Designing a nanobody against C-X-C motif chemokine 2

The starting design is a 113-residue nanobody modelled against a helix of C-X-C motif chemokine 2 and the strand and loops nearby. Every structure and binding effect here is computed rather than measured.

Target: MARATLSAAPSNPRLLRVALLLLLLVAASRRAAGAPLATELRCQCLQTLQGIHLKNIQSVKVKSPGPHCAQTEVIATLKNGQKACLNPASPMVKKIIEKMLKNGKSN

Starting nanobody: DVQLVESGGGLVQPGGSLRLSCAASESISRFFLMAWYRQGPGEQRELVAVIYDDGSTRYADSVKGRFTISRDNAKNMVYLLMSNLRPEDTAVYYCNRGSYSPWGQGTQVTVSS

Computed backbone of the complex, before any changes:
């Protein structure tokens, strides 16, 4: 546990505040990079959309939970080649998956 | 690879009922969905029913009200209860987890008087 001292010493208090800000920025950067949980370090999807226009979707991939990611991941490949992560619990996403299953574009 | 083995098909008269079973070689509790498909003579394989991990279900319009998909995670089984069968339901029925994983051999359902 770091001992945060806000002592009155002039150079120490400013250096301590700058050091605390730098530590907070480093911690935020690590969270933004997805470093904190071992099971989530290997997940492909850090954020998900509730849906996307079906006309833009080429295919979807449903990844089951496994040793490296405890969550179901739904990854759409868009017709422009980009990937998008979709929320598996969303009713709109389920309808997208069903459409792709009918067309053989889910894996 | 998960192995899926379908069973329970047979010859049945129109209006009859059958229950198909799908046995999985590994736990189905971690699968986001399980699905039944069917392929009639000379036709492409079509989606019949889906059951999600939250228990919600969806059906093709042609089977709504007649077919029921269910699962038993403890027994590692997925079922398709088919009621009020019609000649058009004649097909080989397959279960799958909605991926490009290998298809099983399927189970034949023949509805004929």
């Amino acid at each position: 546990m770091a001992r945060a001292t806000l002592s009155a010493a002039p150079s120490n208090p400013r250096l301590l505040r700058v050091a605390l800000l730098l530590l907070l920025l480093v911690a935020a950067s690590r969270r933004a990079a997805g470093a904190p949980l071992a099971t989530e370090l290997r997940c492909q999807c850090l954020q998900t959309l509730q849906g996307i226009h079906l006309k833009n979707i080429q295919s979807v991939k449903v990844k089951s939970p496994g040793p490296h990611c405890a969550q179901t991941e739904v990854i759409a490949t868009l017709k422009n080649g980009q990937k998008a992560c979709l929320n598996p619990a969303s009713p709109m996403v389920k309808k997208i998956i069903e459409k792709m299953l009918k067309n053989g574009k889910s894996n | 690879d998960v192995q899926l083995v379908e069973s329970g098909g047979g010859l049945v008269q129109p209006g009859g009922s059958l229950r198909l079973s799908c046995a999985a070689s590994e736990s189905i509790s971690r699968f986001f969905l399980m699905a039944w498909y069917r392929q009639g003579p000379g036709e492409q394989r079509e989606l019949v029913a889906v059951i999600y991990d939250d228990g919600s279900t969806r059906y093709a319009d042609s089977v709504k009200g007649r077919f029921t998909i269910s699962r038993d995670n403890a027994k590692n089984m997925v079922y398709l209860l088919m009621s009020n069968l019609r000649p058009e339901d004649t097909a080989v029925y397959y279960c799958n987890r909605g991926s490009y994983s290998p298809w099983g051999q399927g189970t034949q359902v023949t509805v004929s008087s």

Residues are numbered sequentially along each chain, without an antibody numbering scheme. The nanobody's CDR2 meets K94 and E98 on the target helix. In CDR1, F32 rests against target V62, T72, P88 and I97, while L33 touches L101. Framework L47 meets target K102, and CDR3 reaches S64 and the tail from G104 to N107.

All mutations are in the nanobody. Each variant is made from and compared with the reference, the best design so far.

Q: What happens with F31R and L33V in CDR1?

A: The variant ranks far lower and cannot be placed reliably. F31 only grazes target S64, whereas L33 lies against L101. The shorter valine may weaken that hydrophobic contact, but the arginine could also be responsible.

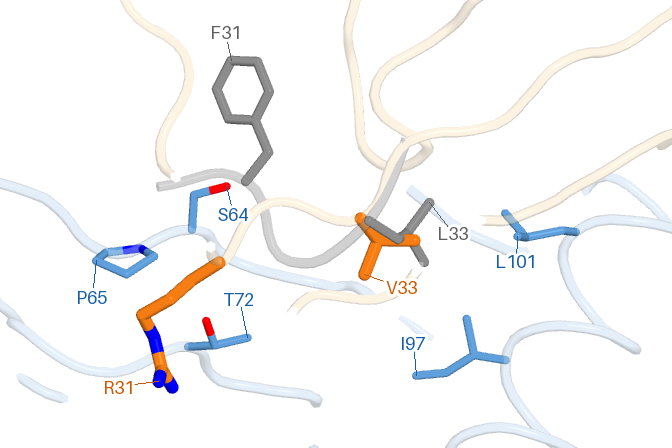
F31R and L33V overlaid on the reference pose near target S64, I97 and L101, with old side chains gray, new ones orange and target residues blue. In every panel, a dashed line is a polar contact in that particular model; the discussion ignores those that don't recur across predictions.

Q: How does Y52L in CDR2 fare with Y100G in CDR3?

A: It is a much poorer predicted binder, with no dependable pose. Y52 lies along target K94 and E98, hydrogen-bonding to the K94 backbone and to E98, which a leucine side chain cannot do. Glycine also removes the side chain that meets target N107, so either loss may matter.

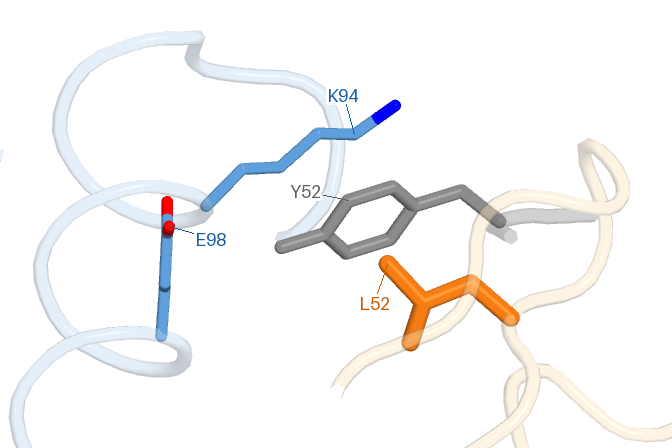
Y52L beside target K94 and E98.

Q: What does S56V do in CDR2?

A: It is predicted to bind better and becomes the reference. Serine's hydrogen bond to target K94 gives way to a nonpolar contact. Lysine has a long hydrocarbon stem, which probably suits valine, while nanobody D54 can still pair with its charged tip.

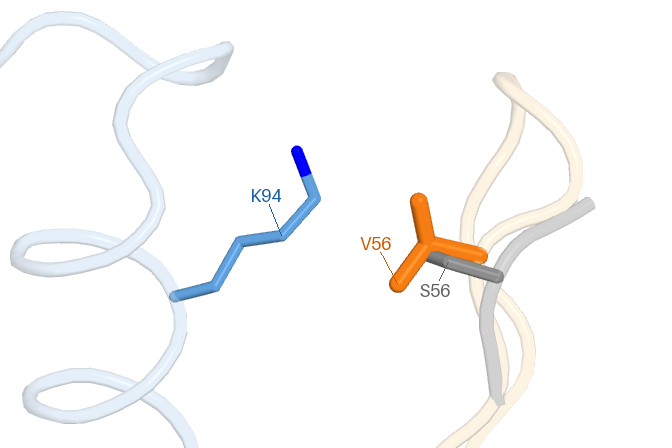
S56V beside target K94.

Q: What about F32I in CDR1?

A: This mutation is expected to reduce affinity sharply. Isoleucine keeps target V62 and T72 but loses P88 and I97. Its shape, branched close to the backbone, may fit this largely nonpolar patch poorly.

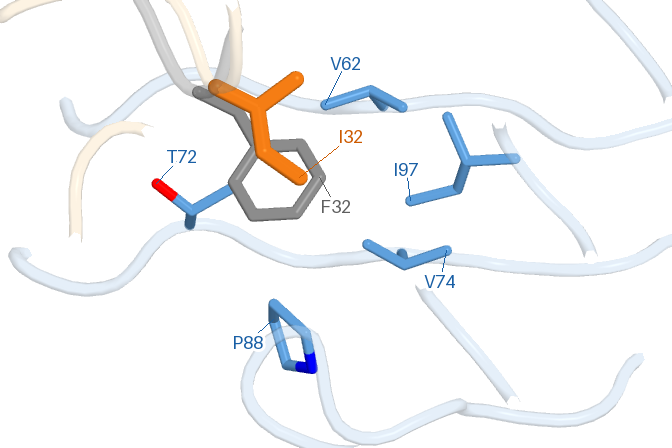
F32I among target V62, T72, V74, P88 and I97.

Q: How do Y52R and R58F work together in CDR2?

A: The pair ranks far lower, and its placement is uncertain. Phenylalanine cannot keep R58's salt bridge to target E98, and arginine puts a positive charge where tyrosine meets the positive K94. Both are plausible costs.

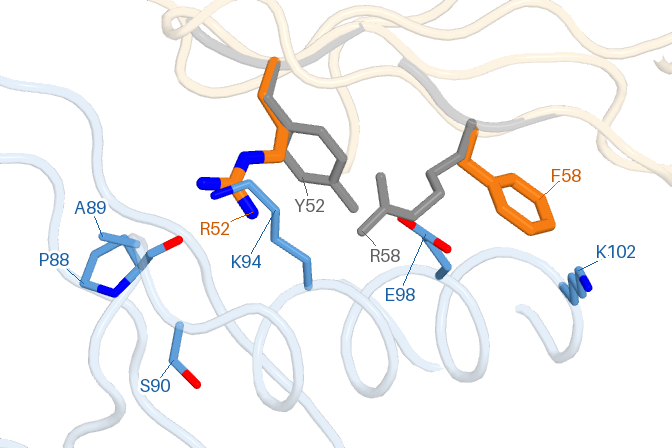
Y52R and R58F overlaid on the reference pose near target K94, E98 and K102.

Q: What follows from V56W in CDR2 plus R97L in CDR3?

A: The variant is predicted to bind much worse. Tryptophan keeps target K94 and adds P91, but leucine gives up R97's hydrogen bond to S64 and finds no stable partner. The cost could come from that loss or from tryptophan's bulk.

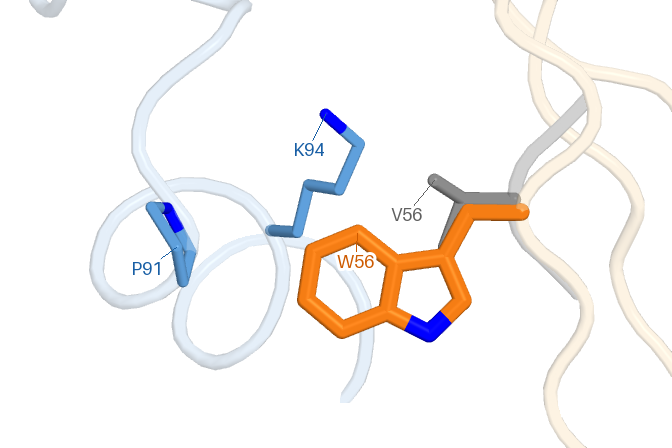
V56W beside target P91 and K94.

Q: How does R58H fare alone?

A: It ranks about level, so the reference stays. Histidine still lies against target E98 and replaces the salt bridge with a hydrogen bond. A full positive charge seems dispensable here.

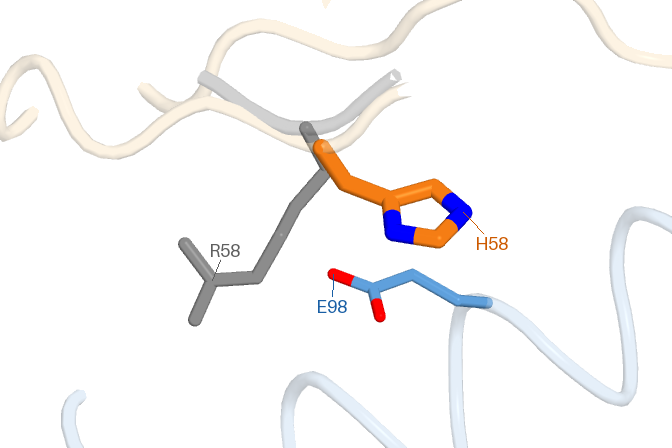
R58H beside target E98.

Q: What if Y52L is paired with Y100D?

A: Predicted binding is far worse, and the model cannot settle on a pose. Leucine again removes tyrosine's hydrogen bonds to the target helix, while aspartate replaces the ring beside target N107. Both Y52L variants fare badly, which casts suspicion on that mutation without isolating it.

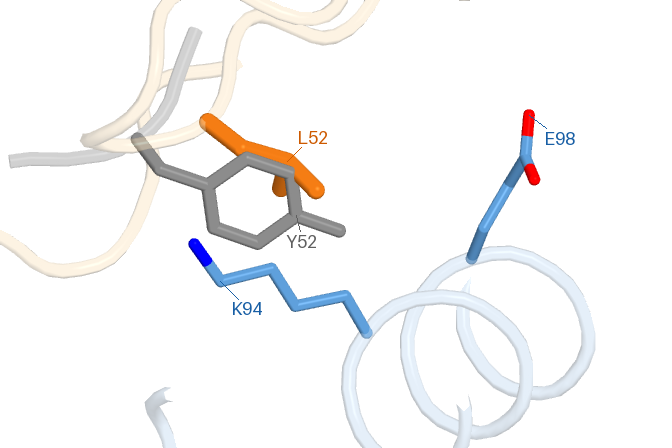
Y52L with target K94 and E98.

Q: What does G98I do in CDR3?

A: It makes a poorer predicted binder. Glycine's backbone hydrogen bond to target S106 disappears, isoleucine touches V62 instead, and the pose shifts. A hydrophobic side chain here may draw the loop away from the target's tail.

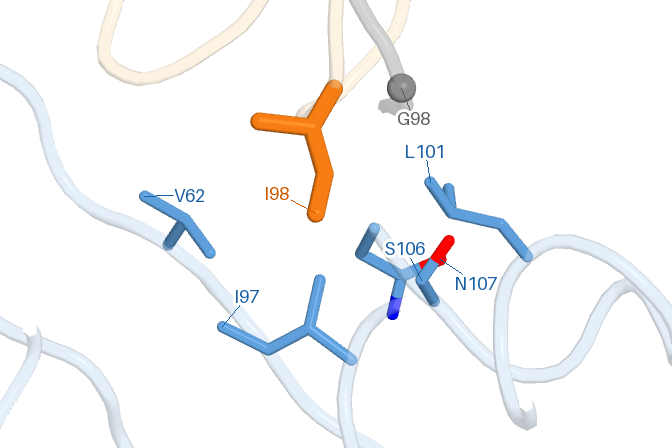
G98I near target V62, I97, L101, S106 and N107.

Q: How about F31Y in CDR1 with Y52H in CDR2?

A: This variant ranks far lower, with no trustworthy pose. F31 has no lasting target contact in the reference, so position 52 is the likelier cause. Histidine is aromatic and polar, but may be too short to reproduce tyrosine's bonds to target K94 and E98.

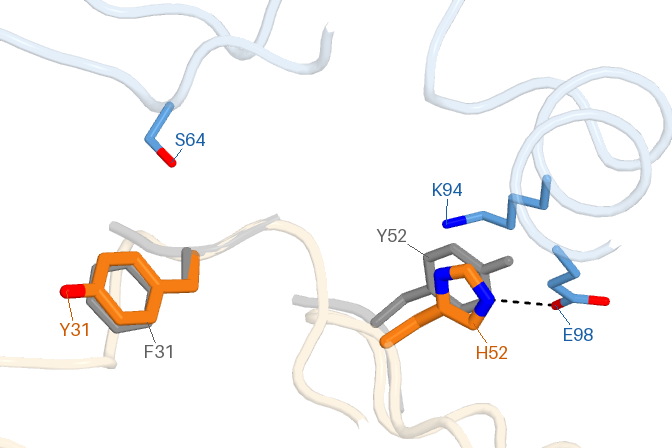
F31Y and Y52H near target S64, K94 and E98.

Q: What is the effect of R58K?

A: It is expected to reduce affinity. Lysine still touches target E98 but forms no salt bridge, so keeping the charge is not enough. The flat groups of arginine and histidine may sit better here than a flexible lysine.

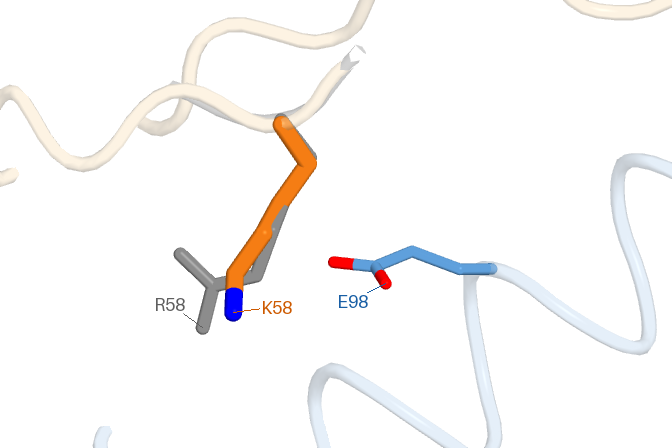
R58K beside target E98.

Q: What happens with F32P?

A: Predicted binding is essentially unchanged, and the reference stays. Proline keeps target V62 and T72, adds S64, and loses P88 and I97. Nanobody R97 loses its bond to S64, but L47 gains target E98, Y52 gains I97, and D53 hydrogen-bonds to T72. These gains may explain why proline is tolerated where isoleucine is not.

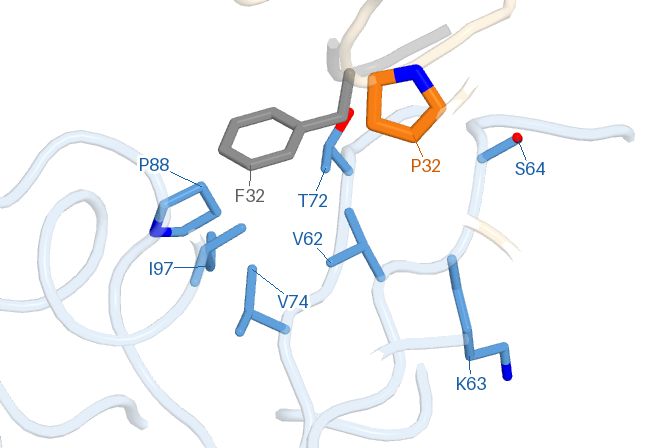
F32P near target V62, S64, T72, P88 and I97.

Q: How do G98H and Y100K fare in CDR3?

A: Together they are expected to enhance affinity, and both enter the reference. Histidine trades glycine's bond to target S106 for contact with N107, which lysine touches as tyrosine did. Between them, S99 gains contacts with target L101 and G104 and a backbone-to-backbone hydrogen bond with S106. The loop seems to fit the tail better, though neither mutation can be credited alone.

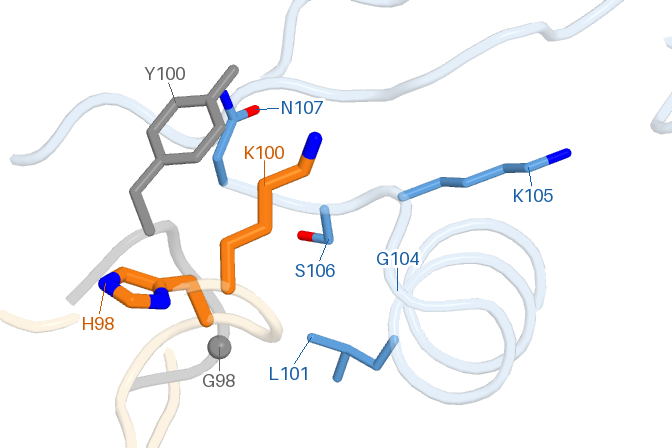
G98H and Y100K near target L101 and G104 to N107.

Q: What does L33D do in CDR1?

A: The variant is a far poorer predicted binder and cannot be positioned with confidence. Leucine offers target L101 a hydrophobic partner, whereas aspartate would probably bury a charge against it.

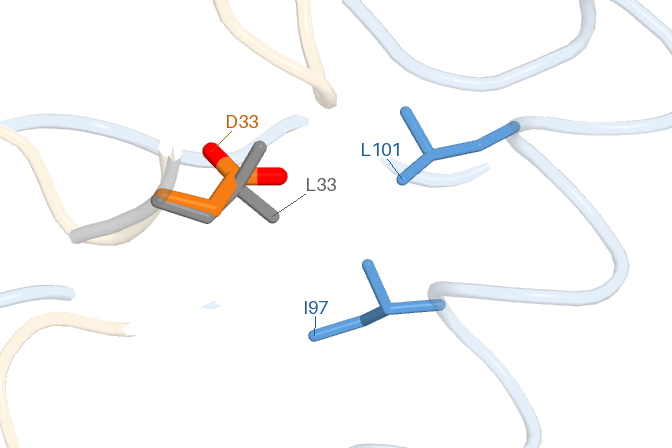
L33D overlaid on the reference pose near target I97 and L101.

Q: And L33R with D53E in CDR2?

A: This ranks far lower, with its pose unresolved. D53 only brushes target T72, while arginine replaces the leucine facing L101. Given the result for L33D, a charge at position 33 is the likelier problem.

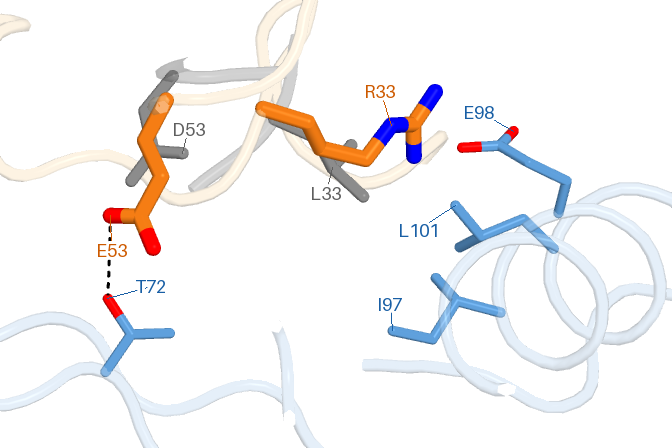
L33R and D53E near target T72, I97, E98 and L101.

Q: What comes of Y52F with H98L?

A: The variant is predicted to bind worse. Phenylalanine touches target K94 and I97 but loses tyrosine's hydrogen bonds. Leucine leaves target N107 for I97 and M100, with a backbone bond to V62. The pose shifts: nanobody F32 trades I97 for V93 and V50 gains I97, while L33 loses L101 and L47 loses K102. The new contacts apparently fail to repay the losses, and the shift echoes G98I.

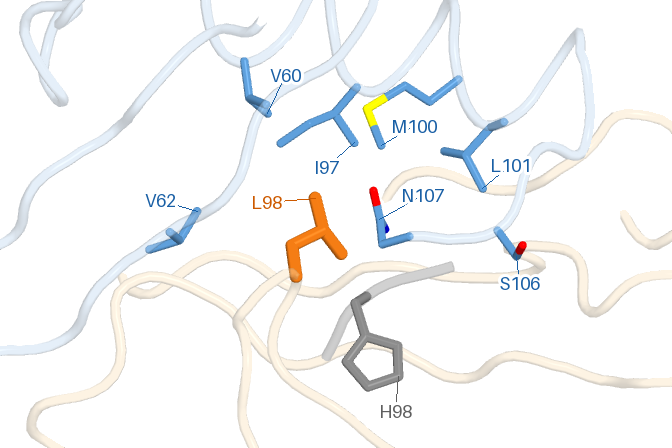
H98L near target V62, I97, M100, L101 and N107.

Q: How does F32L combine with R58H?

A: The variant is a better predicted binder and becomes the reference. Leucine keeps target V62, T72 and P88 but loses I97. Histidine touches E98 without the salt bridge, and nanobody V50 gains target L101. R58H alone was neutral on an earlier reference, which points toward F32L or the combination, though the contacts do not clearly explain the gain.

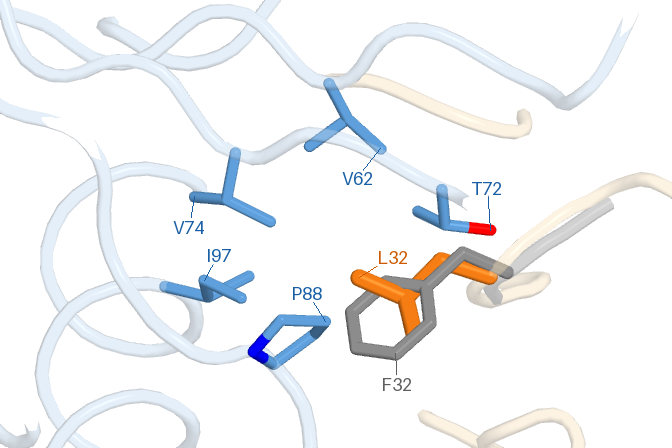
F32L among target V62, T72, V74, P88 and I97.

This is the best design overall. It carries F32L, S56V, R58H, G98H and Y100K, ranks far higher than the start, and has a confidently predicted interface.

Final nanobody: DVQLVESGGGLVQPGGSLRLSCAASESISRFLLMAWYRQGPGEQRELVAVIYDDGVTHYADSVKGRFTISRDNAKNMVYLLMSNLRPEDTAVYYCNRHSKSPWGQGTQVTVSS

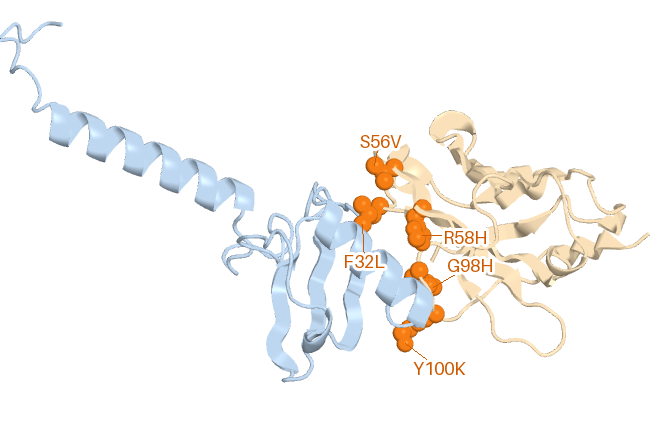
The final complex, with the target pale blue, the nanobody pale orange and the mutated side chains as orange spheres.

Against this target, the predictions favor a binder that holds the helix with both polar and hydrophobic contacts. Nanobody Y52 hydrogen-bonds to target K94 and E98, and every variant replacing it ranks lower, although each carries another mutation. Target K94 is also served by an acid at 54 and valine at 56, while E98 accepts histidine or arginine at 58 more readily than lysine. Target L101 favors hydrophobic neighbors, supplied by L33, L47 and V50.

Beside the helix, the V62, T72 and P88 patch takes leucine or phenylalanine at 32 and tolerates proline. In CDR3, the predictions favor polar residues, with R97 bonding to target S64 and H98, S99 and K100 following the tail. They argue against a charge at 33, isoleucine at 32, replacing the tyrosine at 52, and bulky aliphatic side chains at 98.